The surface covered by this nanobody was a patch of beta strands flanked by two loops, one near each end of the target chain. The target was a cupin type-2 domain-containing protein from Peptidiphaga gingivicola.

Target sequence: MFPRGDRLPEGTFTGAAYLYPLEDNDLLNAGAVTFEPGARNNWHAHPVAQLLVVTAGEALCKEEGKPAVRVRTGESAYTPAGVRHWHGAVPDAEMTHVAVTLKGPDGPVEWGRPVTDEEYAQAAAEAV

Starting nanobody: QVQLQESGGGLVQAGGSLRLSCTASGRTSSISYMGWFRQAPGKEREFVATVLWNAPATDYADSVKGRFTISRDNAKNTVYLQMNSLKPEDTAVYYCAAKVFGIYPTRGNYDYWGQGTQVTVSS

Here is the predicted structure of the unmutated complex.
């Protein structure tokens, strides 16, 4: 559906991820992000909401304090402002999602620590 | 609403080193990542390096990997470019750039630019 795009730098991902830009304006940023199997971003929070729409494969999405969920092609995940979370591909397949991230006056993404292999494995085991 | 000021350029012999600095002022709390670009006479401006402001993510152009290191000091709103093993082809005006309200550091689409600092590498 989308070109793979450019490889994103290490430091906010475990594994490899790629970005194909779609839109960047005063209100929002949108891009198609492809994760290799088992790849995921670090824990992070957005100052305003983010919508993910899975366009290929299957995602794992995890909010702090909640069980991980699987998000399949054609499904979406919504993350409210300030909620710490991460997302990535399932262990055995590549995943692509469109991420639409709303902009606000309160600054950029708050990046946290990498998701450990143990946290990732637990999320994969518990997600439905 | 972000102003960028480069410093540290100059003349250096091939094989030498220089460290560039870029200090941001104004609405710096909105900065997501900062980077360095360069433009040699008669050429298009090209990406050199970038660093995410609140995490250790960096990216480098292939032509500078292993020789240049980008770093930051958030308390001083300053990004640095340590340039080692300089070659005549590194001769260019080096520009600092900043992206506000971005997510991942990229090689393009920066919002604010400095005036540039000249780096000249002699044979």
């Amino acid at each position: 559906m989308f070109p793979r795009g450019d490889r994103l730098p290490e430091g906010t991902f475990t594994g490899a991820a790629y970005l194909y830009p779609l839109e960047d304006n005063d209100l929002l940023n949108a891009g198609a992000v492809t994760f290799e199997p088992g790849a995921r971003n670090n824990w992070h929070a957005h100052p305003v909401a983010q919508l993910l729409v899975v366009t290929a494969g299957e995602a794992l999405c995890k909010e702090e304090g909640k069980p991980a969920v699987r998000v399949r092609t054609g499904e979406s995940a919504y993350t409210p402002a300030g909620v710490r979370h991460w997302h990535g591909a399932v262990p055995d397949a590549e995943m692509t999602h469109v991420a639409v991230t709303l902009k606000g006056p309160d600054g950029p993404v708050e990046w946290g620590r990498p998701v450990t292999d143990e946290e990732y494995a637990q999320a994969a085991a518990e997600a439905v | 609403q972000v102003q960028l000021q480069e410093s540290g350029g100059g003349l250096v012999q091939a094989g030498g080193s220089l460290r560039l600095s870029c200090t941001a002022s104004g609405r710096t709390s909105s900065i997501s990542y900062m980077g360095w670009f360069r433009q040699a006479p008669g050429k298009e401006r090209e990406f050199v390096a970038t660093v995410l402001w609140n995490a250790p993510a960096t990216d480098y152009a292939d032509s500078v990997k292993g020789r240049f290191t980008i770093s930051r000091d958030n308390a001083k709103n300053t990004v640095y470019l340590q340039m080692n093993s300089l070659k005549p082809e590194d001769t260019a005006v080096y520009y600092c750039a900043a992206k506000v309200f971005g997510i991942y550091p990229t090689r393009g689409n920066y919002d604010y630019w400095g005036q540039g600092t000249q780096v000249t590498v002699s044979s």

Numbering runs sequentially along each chain, not by an antibody scheme. All structures and binding outcomes here came from prediction, and none was measured.

In the starting model, the binder's third complementarity-determining loop (CDR3) set Phe101 against target Lys103 and Gly107, Ile103 against target Asn29, Thr101 and Val109, and Tyr104 against target Leu8, Phe13 and Trp111. Its Lys99 formed a salt bridge with target Asp24. CDR2 touched target Pro9, Gly11, Val109 and Trp111. Every edit was made to the best binder so far, called the template.

## Trial 1: Ile103 to Pro

Predicted binding to the target fell after the CDR3 edit Ile103 to Pro. Proline kept the contact with target Asn29 but lost target Thr101 and Val109. Its short ring probably could not fill the space that isoleucine had occupied. The starting design remained the template.

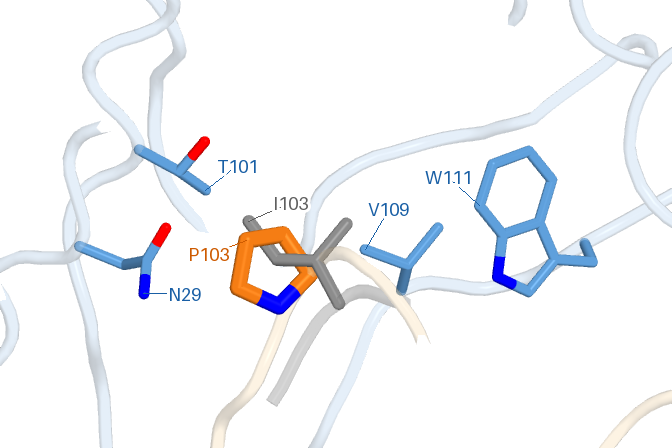
Ile103 to Pro, with the old side chain gray, the new one orange, and target Asn29, Thr101, Val109 and Trp111 blue. Here and below, any dashes link polar atoms that lie close in one sampled model; the text goes by what most predictions agree on, which may be fewer bonds.

## Trial 2: Phe101 to Tyr, Tyr104 to Val, Pro105 to Tyr

With Phe101 to Tyr, Tyr104 to Val and Pro105 to Tyr, affinity was expected to drop sharply. The original CDR3 residues had spanned both target loops, with the proline resting on target Pro9. The variant could not be placed reliably and was discarded. Losing the aromatic ring at binder position 104 was one plausible cause, but the edits could not be separated.

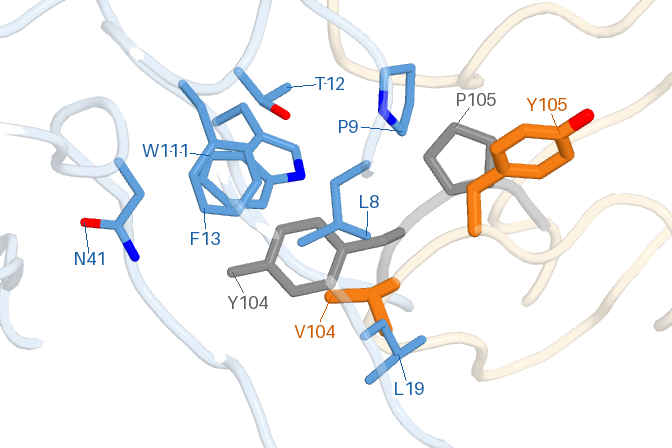
Tyr104 to Val and Pro105 to Tyr near target Leu8, Pro9, Phe13 and Trp111.

## Trial 3: Ile31 to Tyr, Asn54 to Thr, Tyr104 to Leu

Changing Ile31 to Tyr, Asn54 to Thr and Tyr104 to Leu gave a much weaker predicted binder. Ile31 in CDR1 had only grazed target Pro108, while Asn54 in CDR2 had hydrogen-bonded to the backbone of target Val109. No dependable complex emerged. Leucine may have been a poor substitute for a flat ring beside target Phe13 and Trp111, though either other edit could have contributed. The template stayed.

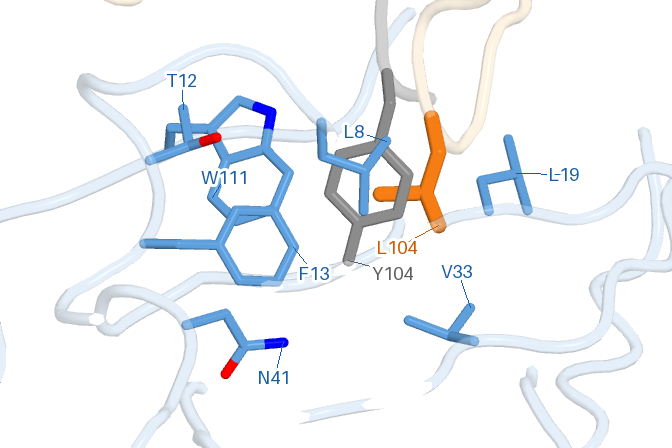
Tyr104 to Leu among target Leu8, Phe13, Leu19, Val33 and Trp111.

## Trial 4: Phe101 to Met

The Phe101 to Met variant and the template were predicted to bind about equally. Methionine lay against target Lys103 and Gly107, as phenylalanine had, and added target Pro108, while binder Ile103 lost target Val109. This CDR3 position apparently did not need an aromatic ring. The edit was not kept.

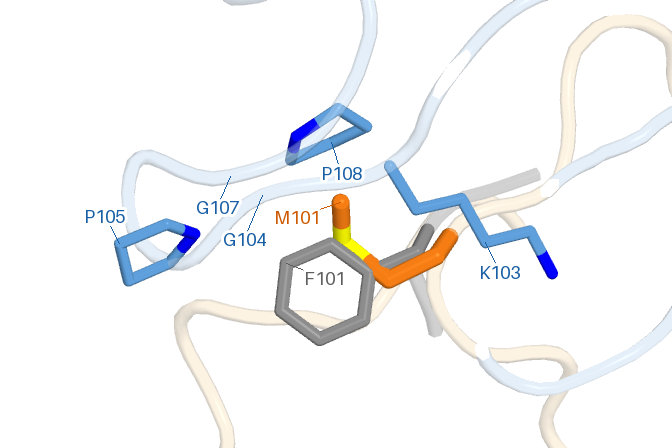
Phe101 to Met beside target Lys103, Gly107 and Pro108.

## Trial 5: Phe101 to Lys

Modelled binding improved after Phe101 to Lys. The new side chain lay along target Lys103 and Pro105 and hydrogen-bonded to the backbone of target Gly104. Lysine offers a hydrocarbon stem for packing and an amine for backbone carbonyls, a combination that probably suited this loop better than a wholly nonpolar side chain. This variant became the template.

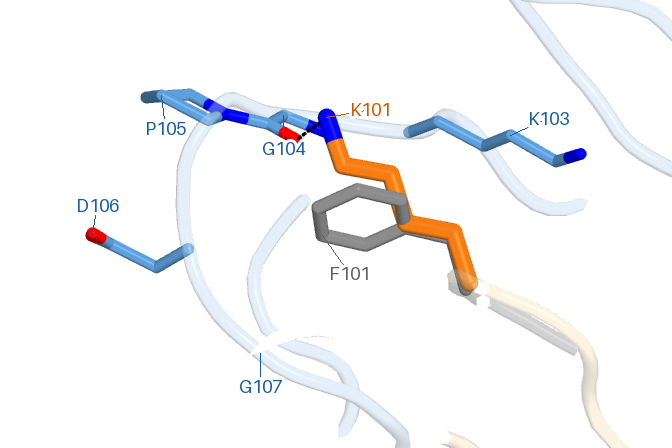
Phe101 to Lys along the target loop from Lys103 to Gly107.

## Trial 6: Leu52 to Ser, Tyr104 to Arg, Pro105 to Gly

With Leu52 to Ser, Tyr104 to Arg and Pro105 to Gly, computed affinity fell steeply. The edits removed the CDR2 leucine on target Trp111, the ring beside target Phe13 and the proline on target Pro9. The model found no convincing arrangement, perhaps because so much nonpolar surface went at once. None of the edits was kept.

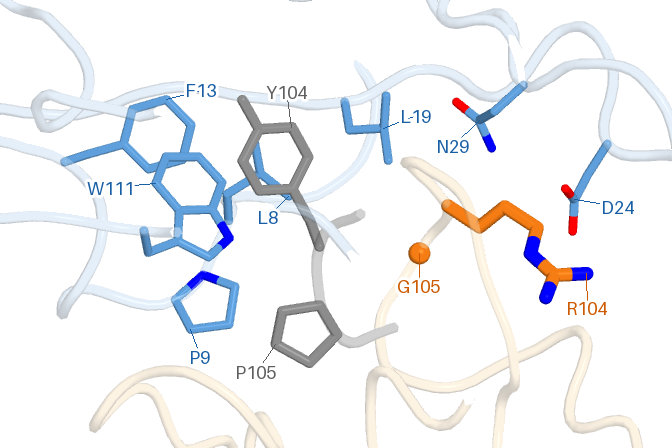
Tyr104 to Arg and Pro105 to Gly, laid onto the earlier design's pose, near target Leu8, Pro9, Phe13 and Trp111.

## Trial 7: Ala57 to Asn

Changing Ala57 to Asn left a far weaker binder in the prediction. This CDR2 residue still touched target Gly11 and gained a hydrogen bond to its backbone, and CDR3 also picked up contacts. However, binder Asn54 lost its bond to target Val109, and binder Ala55 left target Trp111. The larger side chain may have displaced CDR2, costing more than a new bond could repay. Alanine stayed.

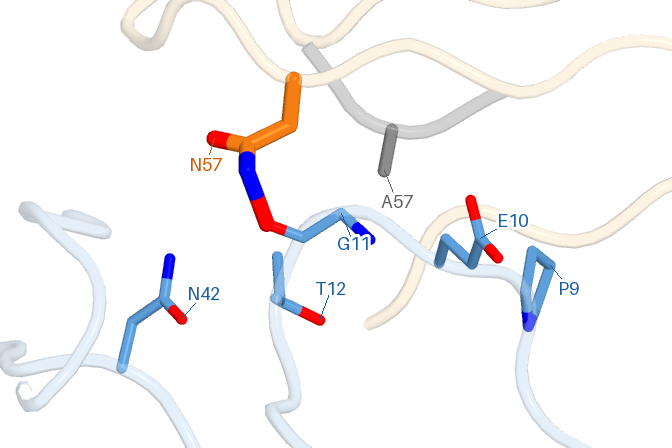
Ala57 to Asn beside target Pro9, Glu10, Gly11 and Thr12.

## Trial 8: Arg27 to His, Leu52 to Gln, Asn109 to Asp

The variant with Arg27 to His, Leu52 to Gln and Asn109 to Asp was predicted to bind more weakly than the template. In CDR1, histidine lost arginine's faint touch on target Pro105. Glutamine still met target Trp111, though with a more polar group. In CDR3, a hydrogen bond to target Asp24 gave way to two neighbouring negative charges. Repulsion was a plausible contributor, but was not tested alone. The template was unchanged.

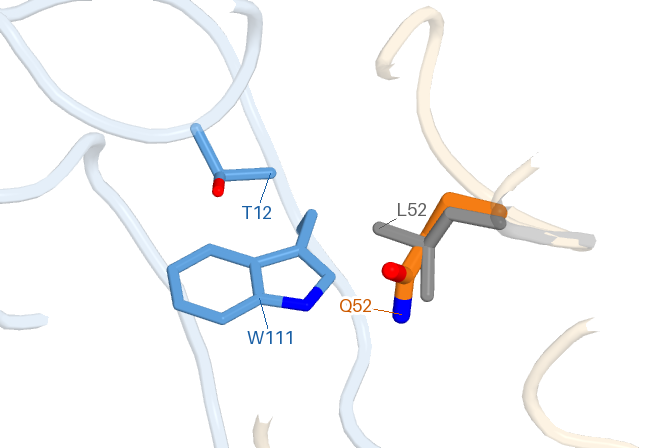
Leu52 to Gln beside target Thr12 and Trp111.

## Trial 9: Asn54 to Asp, Thr58 to Tyr, Ile103 to Met

After Asn54 to Asp, Thr58 to Tyr and Ile103 to Met, predicted binding improved. Methionine kept isoleucine's partners and also reached target Pro108 and Trp111, plausibly through its length and flexibility. Aspartate gave up the bond to target Val109, and binder position 58 only brushed target Pro9 and Glu10 before and after.

Elsewhere, binder Arg27 and Ser29 engaged target Asp106, and binder Lys101 traded its bond to target Gly104 for a backbone bond to target Lys103. This trial alone could credit no single edit, and all three entered the template.

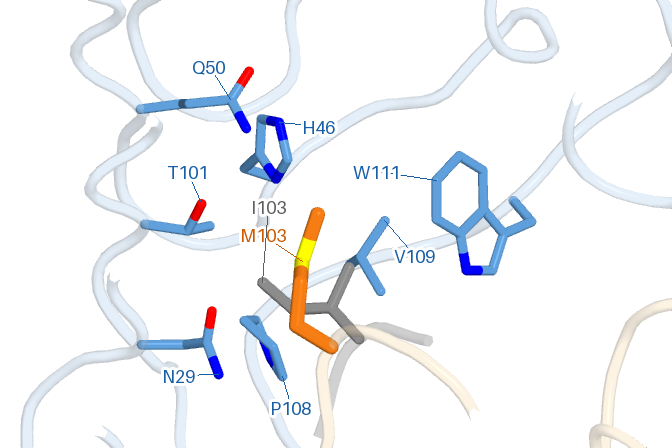
Ile103 to Met among target Asn29, Thr101, Pro108, Val109 and Trp111.

## Trial 10: Asp54 to Asn

With Asp54 returned to Asn, affinity was expected to decrease. Asparagine restored the hydrogen bond to target Val109, and binder Ala55 regained target Trp111. Meanwhile, binder Arg27 lost its salt bridge, and binder Lys101 shifted from target Pro105 and Gly107 toward target Lys103 and Gly104. The reversal showed that Asp54 helped despite scarcely touching the target, possibly by influencing how the whole binder sat. Aspartate was retained.

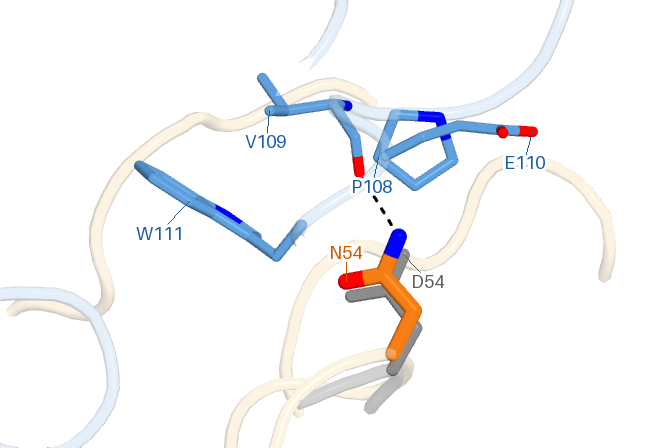
Asp54 to Asn near target Val109, Glu110 and Trp111.

## Trial 11: Trp53 to Met

Changing Trp53 to Met gave a design predicted to bind much like the template. Neither side chain made a consistent contact with the target, which probably explained the tolerance at this CDR2 position. Binder Lys101 gained a contact with target Pro105 to no evident benefit, and tryptophan stayed.

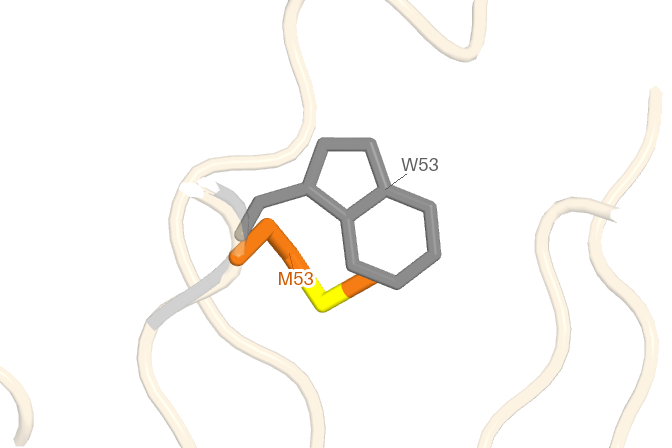
Trp53 to Met, with no target residue close enough to be drawn.

## Trial 12: Leu52 to Ile

Against the template, the Leu52 to Ile variant was computed to bind far more weakly. Leucine had lightly touched target Thr12 and Trp111, whereas isoleucine settled against Thr12. Branching closer to the backbone may have fitted CDR2 poorly, but the contacts did not explain so large a loss. Leucine was kept.

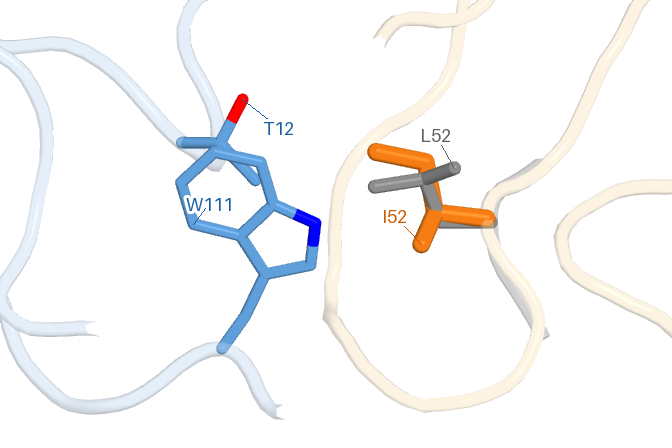
Leu52 to Ile beside target Thr12 and Trp111.

## Trial 13: Arg27 to Tyr, Leu52 to Tyr, Asp54 to Leu

After Arg27 to Tyr, Leu52 to Tyr and Asp54 to Leu, modelled binding was greatly reduced. Binder Tyr27 offered only a hydrogen bond to target Asp106, replacing arginine's salt bridge and its bond to the backbone of target Pro105. Binder Tyr52 leaned on target Thr12, and Leu54 found no lasting partner. Positions 52 and 54 had each proved sensitive alone, so either could have contributed. The variant was dropped.

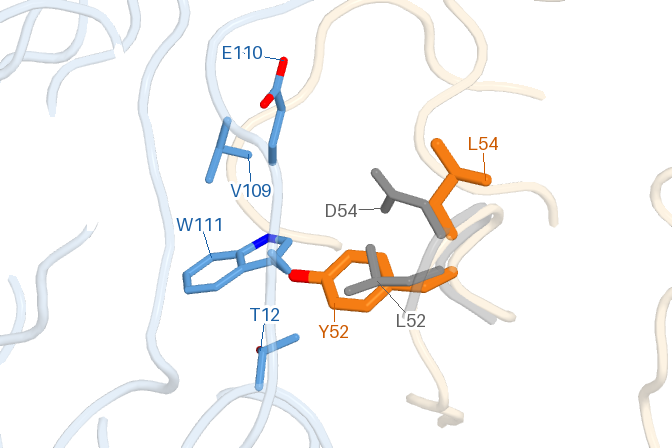
Leu52 to Tyr and Asp54 to Leu near target Thr12, Val109, Glu110 and Trp111.

## Trial 14: Lys101 to Asn, Gly102 to Ala, Met103 to Phe

With Lys101 to Asn, Gly102 to Ala and Met103 to Phe, expected affinity dropped far below the template's. Asparagine held target Lys103 but not Pro105 or Gly107, and alanine just grazed target Pro108. Phenylalanine gained target His46 but lost Trp111, and binder Arg27 lost its salt bridge. Shorter reach at 101 or added bulk at 102 and 103 may have spoiled the fit of CDR3. The template stood.

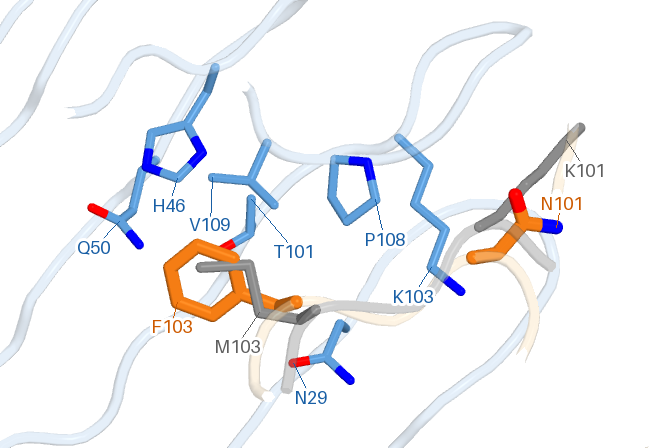
Met103 to Phe and Lys101 to Asn near target Asn29, His46, Lys103 and Pro108.

## Trial 15: Arg27 to Lys

Changing Arg27 to Lys left predicted binding about the same. Lysine kept the positive charge but held neither the salt bridge to target Asp106 nor the bond to target Pro105. Those CDR1 contacts therefore seemed to contribute little, as is common for polar pairs that compete with water. Arginine remained.

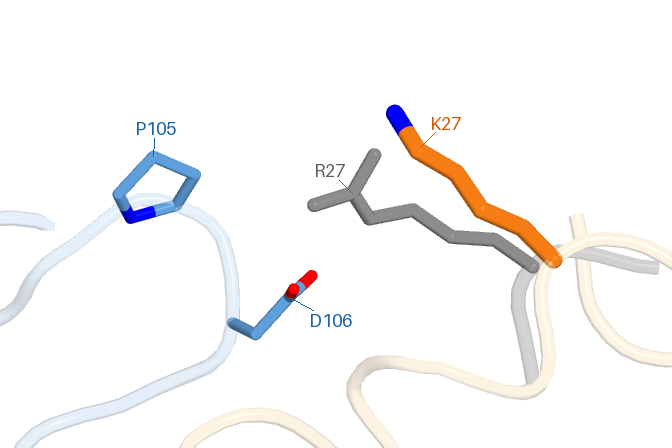
Arg27 to Lys near target Pro105 and Asp106.

## Trial 16: Gly102 to Trp

The Gly102 to Trp variant was predicted to bind much more weakly than the template. Glycine had skimmed target Pro108 and Val109, and with tryptophan no trustworthy pose was found. There may have been no room for the large ring, or CDR3 may have needed glycine's backbone freedom. Glycine stayed.

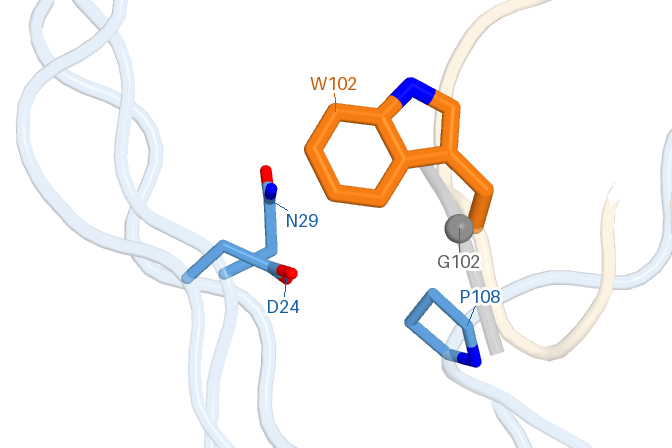
Gly102 to Trp near target Asp24, Asn29 and Pro108.

## Trial 17: Pro105 to Leu

Computed binding improved after Pro105 to Leu. Leucine rested on target Pro9 just as proline had, and the new contacts came from its neighbours: binder Met103 reached target His46, and binder Tyr104 reached target Val33. Releasing proline's backbone constraint may have let CDR3 settle more closely. The edit joined the template.

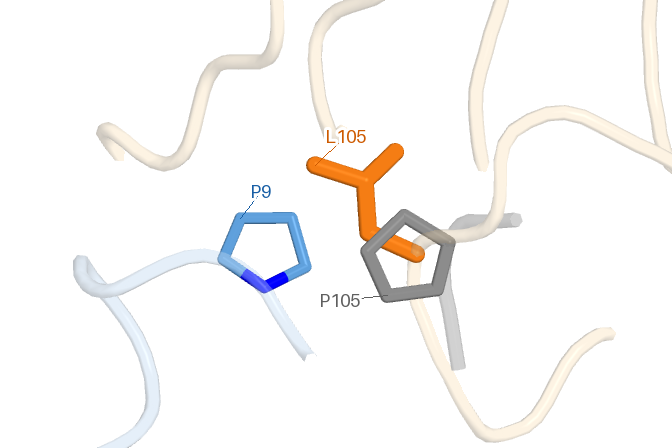
Pro105 to Leu against target Pro9.

## Trial 18: Lys101 to Tyr

With Lys101 to Tyr, affinity was predicted to fall sharply. Tyrosine lay against target Lys103 and Gly107 but lacked lysine's hydrogen bonds to that loop. Binder Arg27 and Ser29 released target Asp106, and target Pro108 touched binder Ser32 in place of Met103. The rigid ring probably disturbed the fit along the whole loop, and lysine was retained.

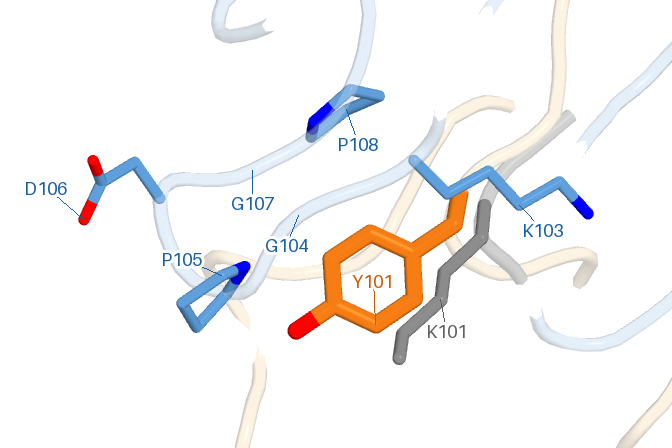
Lys101 to Tyr along the target loop from Lys103 to Pro108.

## What the predictions favored

The best design came from trial 17 and was predicted to bind far better than the start. It carried Asn54 to Asp, Thr58 to Tyr, Phe101 to Lys, Ile103 to Met and Pro105 to Leu.

Final nanobody: QVQLQESGGGLVQAGGSLRLSCTASGRTSSISYMGWFRQAPGKEREFVATVLWDAPAYDYADSVKGRFTISRDNAKNTVYLQMNSLKPEDTAVYYCAAKVKGMYLTRGNYDYWGQGTQVTVSS

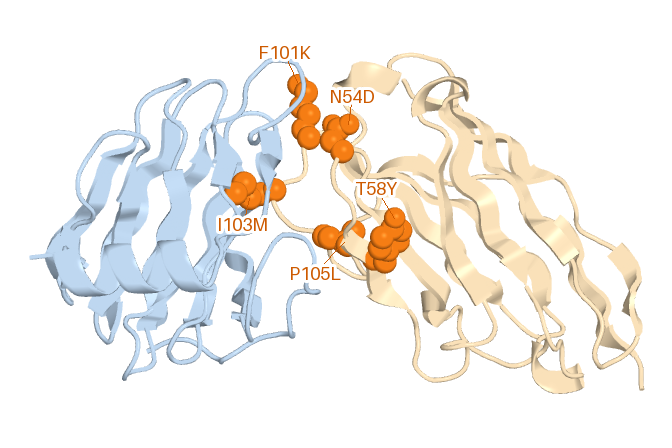
The final complex, with the target pale blue, the binder pale orange and the side chains that differ from the start as orange spheres.

CDR3 carried most of this confidently modelled interface. The predictions favored a long, flexible hydrogen-bond donor, lysine, at binder position 101, facing the target loop from Lys103 to Gly107. At 105 they preferred leucine to proline against target Pro9. Between them, flexible, nonpolar Met103 reached target Asn29, His46, Thr101, Pro108, Val109 and Trp111, although its benefit was never isolated. Aromatic Tyr104 covered target Leu8, Phe13, Leu19 and Val33, and every variant replacing it fared far worse, always alongside other edits. Binder Lys99 paired with target Asp24 and was never varied.

In CDR2, the predictions favored leucine at 52 against target Trp111, aspartate at 54, and a small alanine at 57 against target Gly11. Binder positions 27 and 53 tolerated lysine and methionine respectively. The predictions argued against tyrosine at binder position 101, bulk at 102, proline at 103, isoleucine at 52 and asparagine at 57, and, less certainly, against a negative charge beside target Asp24.